# Nanobody substitutions against a bacterial DUF45 domain-containing protein

Target, a bacterial DUF45 domain-containing protein or one domain of it: MLQSLLKTEIIRLLPKWEKITDLHPTSWQTKYMTFRWGTCNTKIGKIWFNVQLAKRTPECLEYVILHELIHLIEKSHNERFVSFMDKYMPMWR

Starting nanobody (VHH): EVKLVESGGGLVQPGGSLRLSCAASGSSSYLWFMGWYRQTPGKQRDLVADILGFGAASYGDSVKGRFTISRDNTKNTVYLQMNSLKPEDTAVYYCYGTDLSQTHYWGQGTQVTVSS

Modelled complex:
Amino acid sequence: MLQSLLKTEIIRLLPKWEKITDLHPTSWQTKYMTFRWGTCNTKIGKIWFNVQLAKRTPECLEYVILHELIHLIEKSHNERFVSFMDKYMPMWR
Amino acid sequence: EVKLVESGGGLVQPGGSLRLSCAASGSSSYLWFMGWYRQTPGKQRDLVADILGFGAASYGDSVKGRFTISRDNTKNTVYLQMNSLKPEDTAVYYCYGTDLSQTHYWGQGTQVTVSS
């Protein structure tokens, strides 16, 4: 199943970015989303990943992983959020 | 607000080539993710190809080896080079993009018809 394959990739890649950033969600899950690649519930620290990521490159998944991890410490897409993206993934643009 | 404008569609014979372009204009939002979907009547949109800002690309299985996606970040434009076209490639091709806030943008579509 595409969802199983995506979960395997998240299990492989999420710990890498947790180590790089020292940011740790309490939990994560996958689901189908029409309008988002991922979401983060910052109150409980849960990240949701769109199952559609299973059909994309690992680099796309890594972008979404980092994007949602940063939401644990910055809720808005402001200058501070962008500075974390630039720090941890300077090639993201 | 970001606008996506496709061009380059048309009628082509089997085995022929077309190059689609999609220019993004409007707000200063960066589209870190851009690509192409296609749709035949009565069916859902299918992934054709997509590409990250630094050039990592994904392709639908039916177009691998025949289509190439690229982008020019200085022009905010994504391109789809379609070679070895087949009648089953006939569809409306939609440009698609996603900004940092994960807002999705869609173009109006351009018709590609592969027929003798």

The site combined a helical surface of the target, including E59, C60, Y63, H67 and F81, with loops carrying F35 to W37, R56, H77 and M89 to R93. The nanobody met it with all three CDR loops and part of its framework. Residues are numbered sequentially along each chain, not by an antibody scheme.

All structures were computed, and every statement about binding is a prediction from a modelled interface, not a measurement. Each design was compared with the template, the best design up to that point.

## 1. F54L

F54L, in CDR2, weakened the modelled interaction. Phenylalanine had rested against target E59 and M91, whereas the leucine design could not be placed reliably. Leucine is hydrophobic too, but may have offered too little surface to cover this patch.

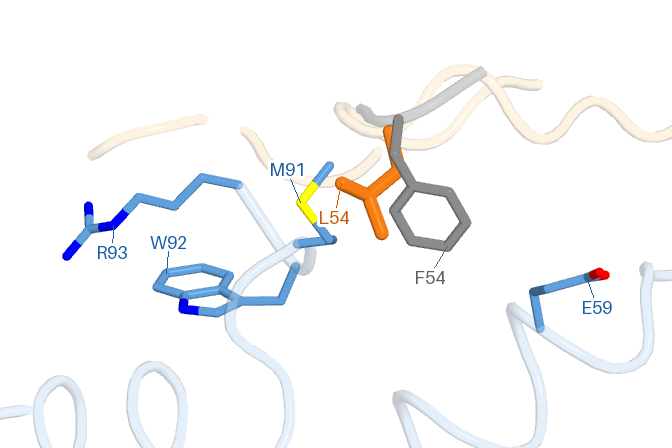
Close-up of F54L near target E59, M91, W92 and R93, with the old side chain gray, the new one orange and target residues blue. Dashes in these pictures mark polar contacts in a single prediction; the description keeps to bonds found in a majority of the models.

## 2. W32L

Computed binding went down with W32L in CDR1. Tryptophan had lain against target W37, C60 and Y63, and no dependable complex emerged without it. A short, branched side chain probably could not replace a broad indole ring among these aromatic neighbours.

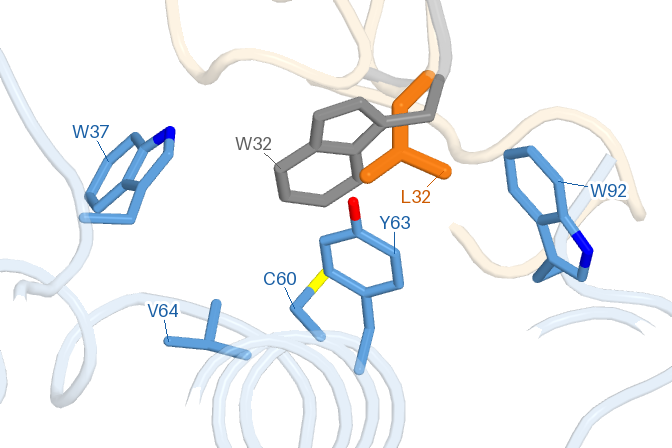
Close-up of W32L with target W37, C60, Y63, V64 and W92.

## 3. L52P

The CDR2 substitution L52P was expected to reduce affinity. Leucine had covered target E59 and C60 on a helix; with proline, the binding geometry was uncertain. Proline has less reach and restricts the backbone, and either could have mattered.

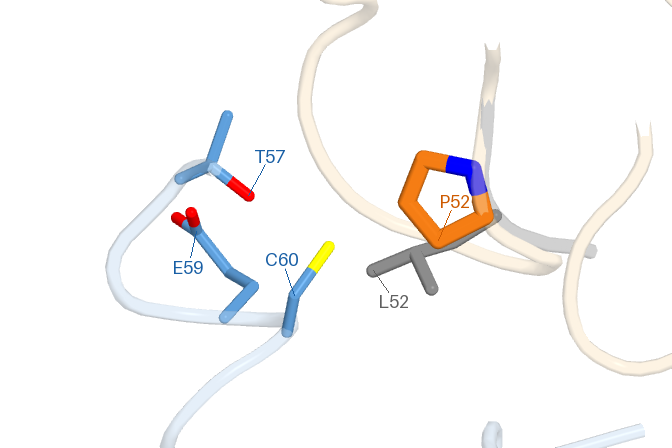
Close-up of L52P with target T57, E59 and C60.

## 4. S101E

With S101E in CDR3, the modelled interaction got weaker. Serine had touched target H77 while its backbone hydrogen-bonded to target R36. The glutamate design had no trustworthy placement, perhaps because this part of the loop accommodated a longer side chain poorly.

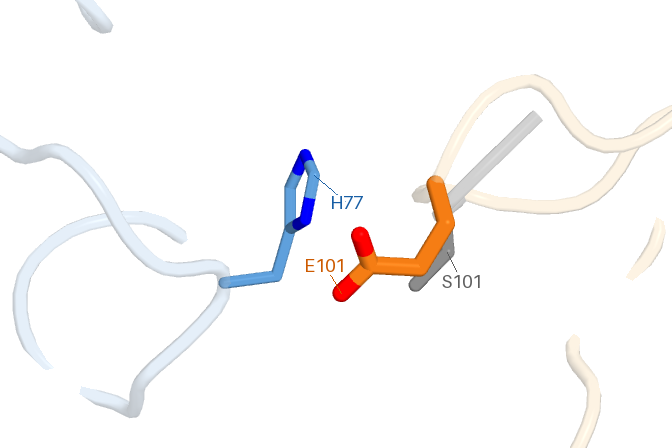
Close-up of S101E with target H77.

## 5. S58E

S58E, in CDR2, lowered computed binding. Serine had hydrogen-bonded to the backbone of target T57, and the glutamate design gave no reliable complex. Although target K55 and R56 offered positive charge nearby, a short side chain may have suited this close approach better.

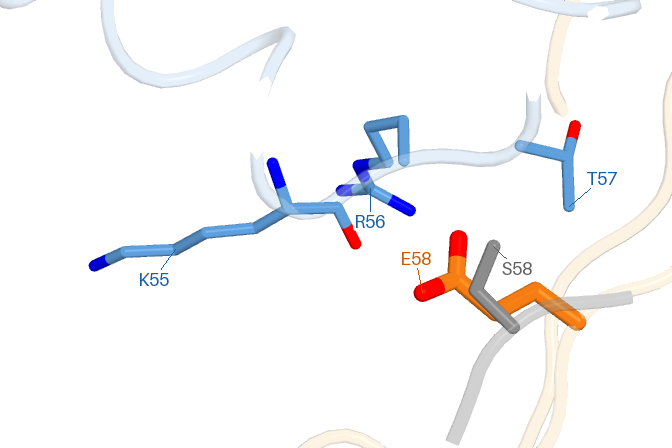
Close-up of S58E with target K55, R56 and T57.

## 6. T98S

Predicted affinity fell with T98S in CDR3. Threonine had only grazed target W37, yet removing its methyl group left the docking uncertain. So slight a contact does not explain the result; threonine's branching may have helped shape the loop.

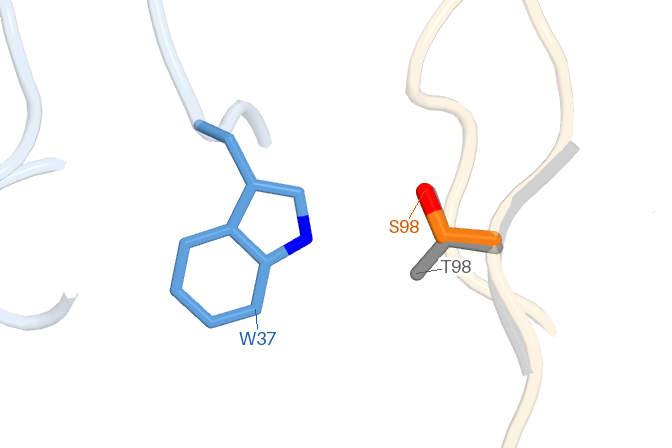
Close-up of T98S with target W37.

## 7. F54W

F54W strengthened the modelled interaction, and this design became the template. Where phenylalanine had met target E59 and M91, tryptophan lay against target Y63, M89, M91 and W92. Binder Y30 also gained a hydrogen bond to the backbone of target W92. Together with F54L, this suggested that a large ring was best able to reach across the aromatic and methionine side chains here.

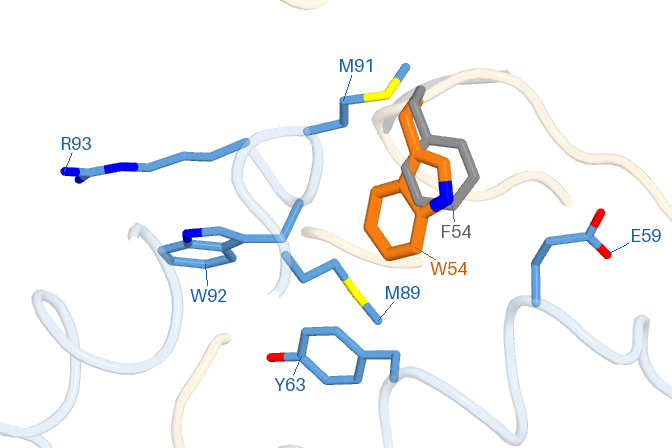
Close-up of F54W with target E59, Y63, M89, M91, W92 and R93.

## 8. L100D

Computed binding dropped sharply with L100D in CDR3. Leucine had nestled against target H77, F81 and W92, while the aspartate design found no convincing position. Burying a carboxylate among these rings would probably cost it its water without providing adequate polar partners.

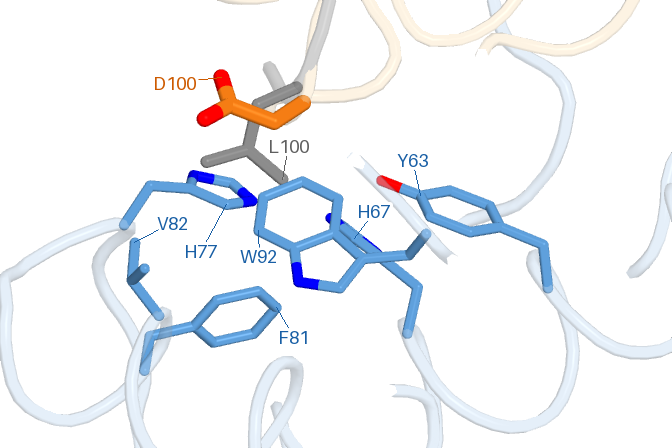
Close-up of L100D with target Y63, H67, H77, F81, V82 and W92.

## 9. T98R

T98R was expected to reduce affinity greatly. In this template, threonine both touched and hydrogen-bonded to target W37. The arginine design could not be docked with confidence, possibly because its long, charged side chain crowded the spot. With serine also unfavourable, threonine's compact, branched shape seemed to matter.

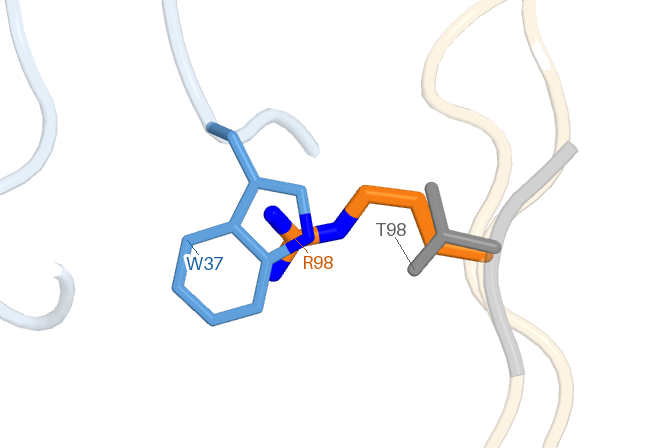
Close-up of T98R with target W37, the variant laid onto the earlier design's pose.

## 10. D50Y

The modelled interaction became much weaker with D50Y in CDR2. Aspartate had formed a salt bridge with target R56, and the tyrosine design lacked a credible arrangement. Tyrosine can stack against arginine, but it adds bulk and supplies no complementary charge, which likely accounted for the loss.

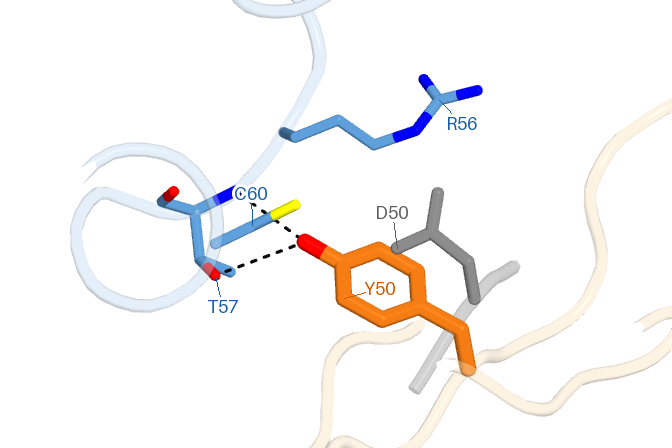
Close-up of D50Y with target R56, T57 and C60.

## 11. H104D

H104D, in CDR3, brought computed binding down. Histidine had hydrogen-bonded to the backbone of target F35 and lain along target F35, R36 and W37. Aspartate merely brushed F35, and binder T98 lost its packing and hydrogen bond with target W37. The ring apparently covered this loop in a way the shorter carboxylate could not.

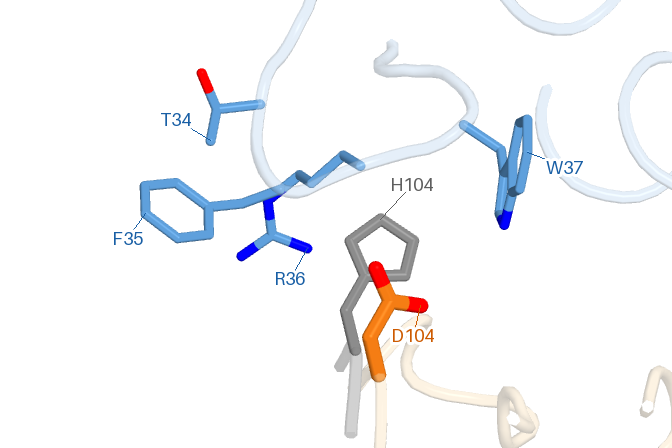
Close-up of H104D with target T34, F35, R36 and W37.

## 12. S58Q

Predicted affinity declined with S58Q. Serine had only light contact with target K55, R56 and T57 in this template. Glutamine hydrogen-bonded to the K55 backbone and pressed against R56 and T57, but binder W54 lost contact with target M89. Fitting a longer side chain may have shifted CDR2 at a cost elsewhere. Since neutral glutamine and charged glutamate both lost ground, length was a plausible common cause.

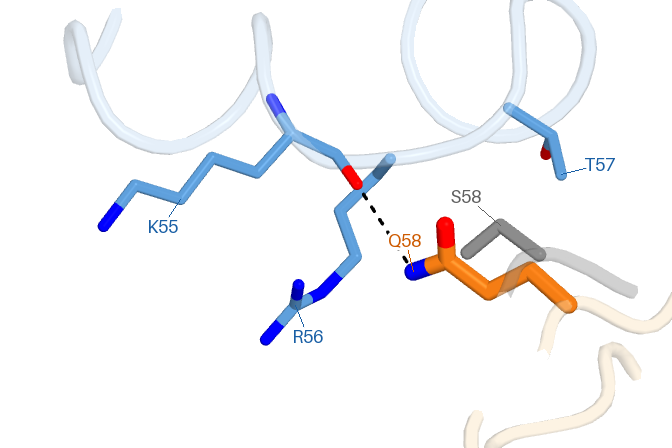
Close-up of S58Q with target K55, R56 and T57.

## 13. D50L

D50L caused a large fall in computed binding. It removed the charge behind the salt bridge to target R56, and no reliable complex was obtained. Leucine is much closer to aspartate in size than tyrosine is, so the two results together pointed to lost charge pairing more than to added bulk.

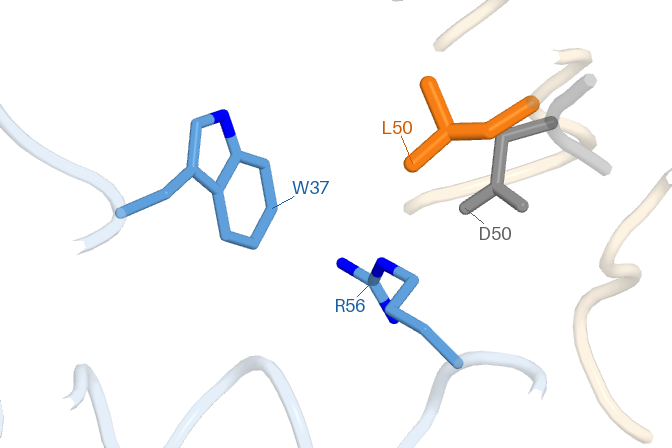
Close-up of D50L with target W37 and R56.

## 14. L100I

L100I was expected to enhance affinity and was carried forward alongside F54W. Isoleucine kept leucine's contacts with target H77, F81 and W92, and its backbone made a hydrogen bond to target H67, seen in the starting design but absent from the template. Binder S58 regained its bond to the backbone of target T57, while binder T98 lost its bond to target W37. Branching nearer the backbone may have seated the loop better while preserving the hydrophobic character that aspartate had lacked.

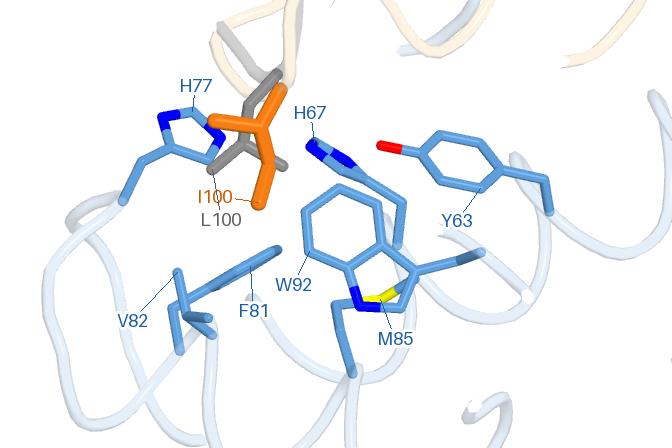
Close-up of L100I with target Y63, H67, H77, F81, V82, M85 and W92.

## 15. S101L

S101L made the modelled interaction far weaker. Serine had sat against target H77; with leucine, the nanobody's placement was doubtful. Both an acidic and a hydrophobic replacement had now been unfavourable, suggesting a preference for a small residue, although that contact alone did not explain so large a drop.

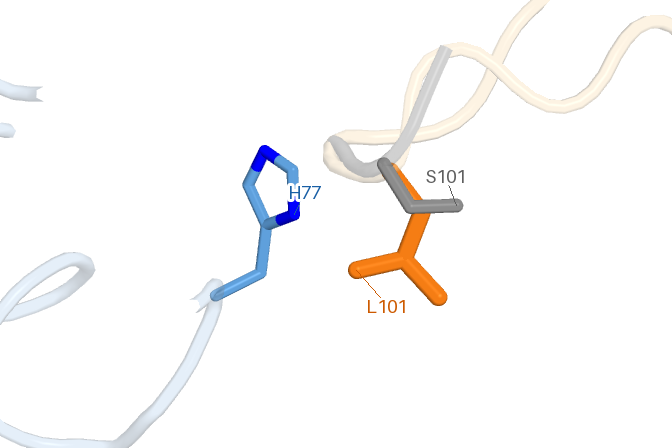
Close-up of S101L with target H77.

## 16. Y30F

Computed binding was essentially unchanged by Y30F in CDR1, and the template kept tyrosine. Phenylalanine preserved the packing against target W92 and R93 but lost the hydrogen bond to the W92 backbone. The hydroxyl therefore seemed to add little, perhaps because water could satisfy the same backbone group.

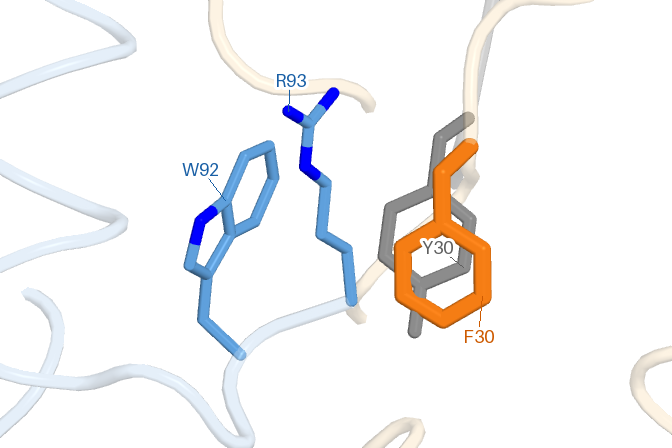
Close-up of Y30F with target W92 and R93.

## 17. W32F

Predicted affinity fell steeply with W32F. Tryptophan had packed against target W37, C60 and Y63 and, in this template, hydrogen-bonded to Y63. The phenylalanine design yielded no dependable structure for the complex. Aromaticity alone was apparently insufficient: like leucine, phenylalanine lacks both the breadth of the indole and its hydrogen-bonding NH.

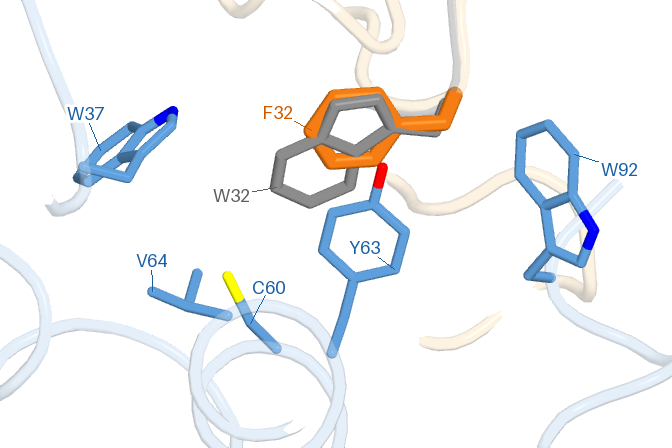
Close-up of W32F with target W37, C60, Y63, V64 and W92.

## 18. F33M

The modelled interaction became much stronger with F33M in CDR1, making this the new template. Phenylalanine had touched target W37, R56 and C60, whereas methionine touched only W37. Elsewhere, binder Y96 gained a hydrogen bond to target W37, and binder Q102 came to rest against target R36. A slimmer, flexible side chain may have let CDR3 settle onto this target loop, so the benefit was probably indirect.

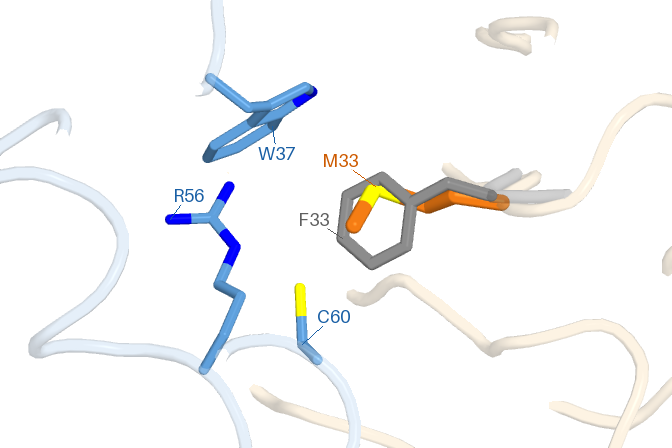
Close-up of F33M with target W37, R56 and C60.

## 19. S101Y

S101Y reduced computed binding, so serine was retained. Tyrosine touched target H77 just as serine had, and the contacts did not explain the decline. All the replacements at this position were larger than serine, consistent with a preference for a small residue, though the penalty did not simply follow size.

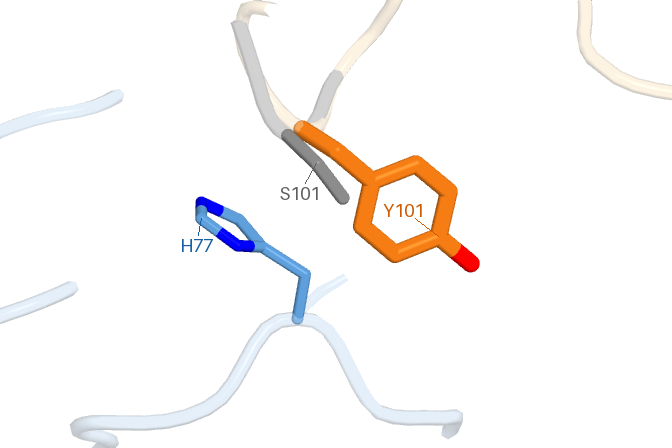
Close-up of S101Y with target H77.

## The final design

The best design combined F33M, F54W and L100I. Its interface was modelled with confidence, and its predicted binding was far stronger than that of the starting nanobody.

Final sequence: EVKLVESGGGLVQPGGSLRLSCAASGSSSYLWMMGWYRQTPGKQRDLVADILGWGAASYGDSVKGRFTISRDNTKNTVYLQMNSLKPEDTAVYYCYGTDISQTHYWGQGTQVTVSS

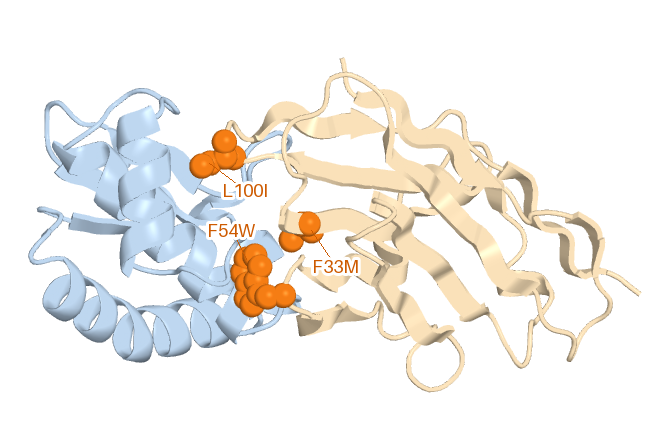
The whole final complex, with the target pale blue, the binder pale orange and the side chains that differ from the start shown as orange spheres.

## What this target wants from a binder

The predictions favoured tryptophan at binder positions 32 and 54, the first against target W37, C60 and Y63 and the second against target Y63, M91 and W92. They also favoured a branched hydrophobic residue at binder 100, with isoleucine ahead of leucine beside target H77, F81 and W92. At binder 33, flexible methionine was preferred to phenylalanine, while either tyrosine or phenylalanine served at 30.

The clearest polar preference was for a negative charge at binder 50, paired with target R56, which the framework residues Y37 and L47 also contacted. Binder Y96, Q102 and H104 engaged the target stretch from F35 to G38. Of these, only H104 was varied, and histidine was preferred to aspartate.

The models favoured keeping leucine at binder 52, threonine at 98 and serine at 58 and 101. They argued against smaller side chains at 32 and 54, uncharged ones at 50, proline at 52, aspartate at 100, and larger residues at 58, 98 and 101. Extra local contact was an unreliable guide: glutamine at 58 touched the target more and lowered predicted binding, while methionine at 33 touched it less and raised it.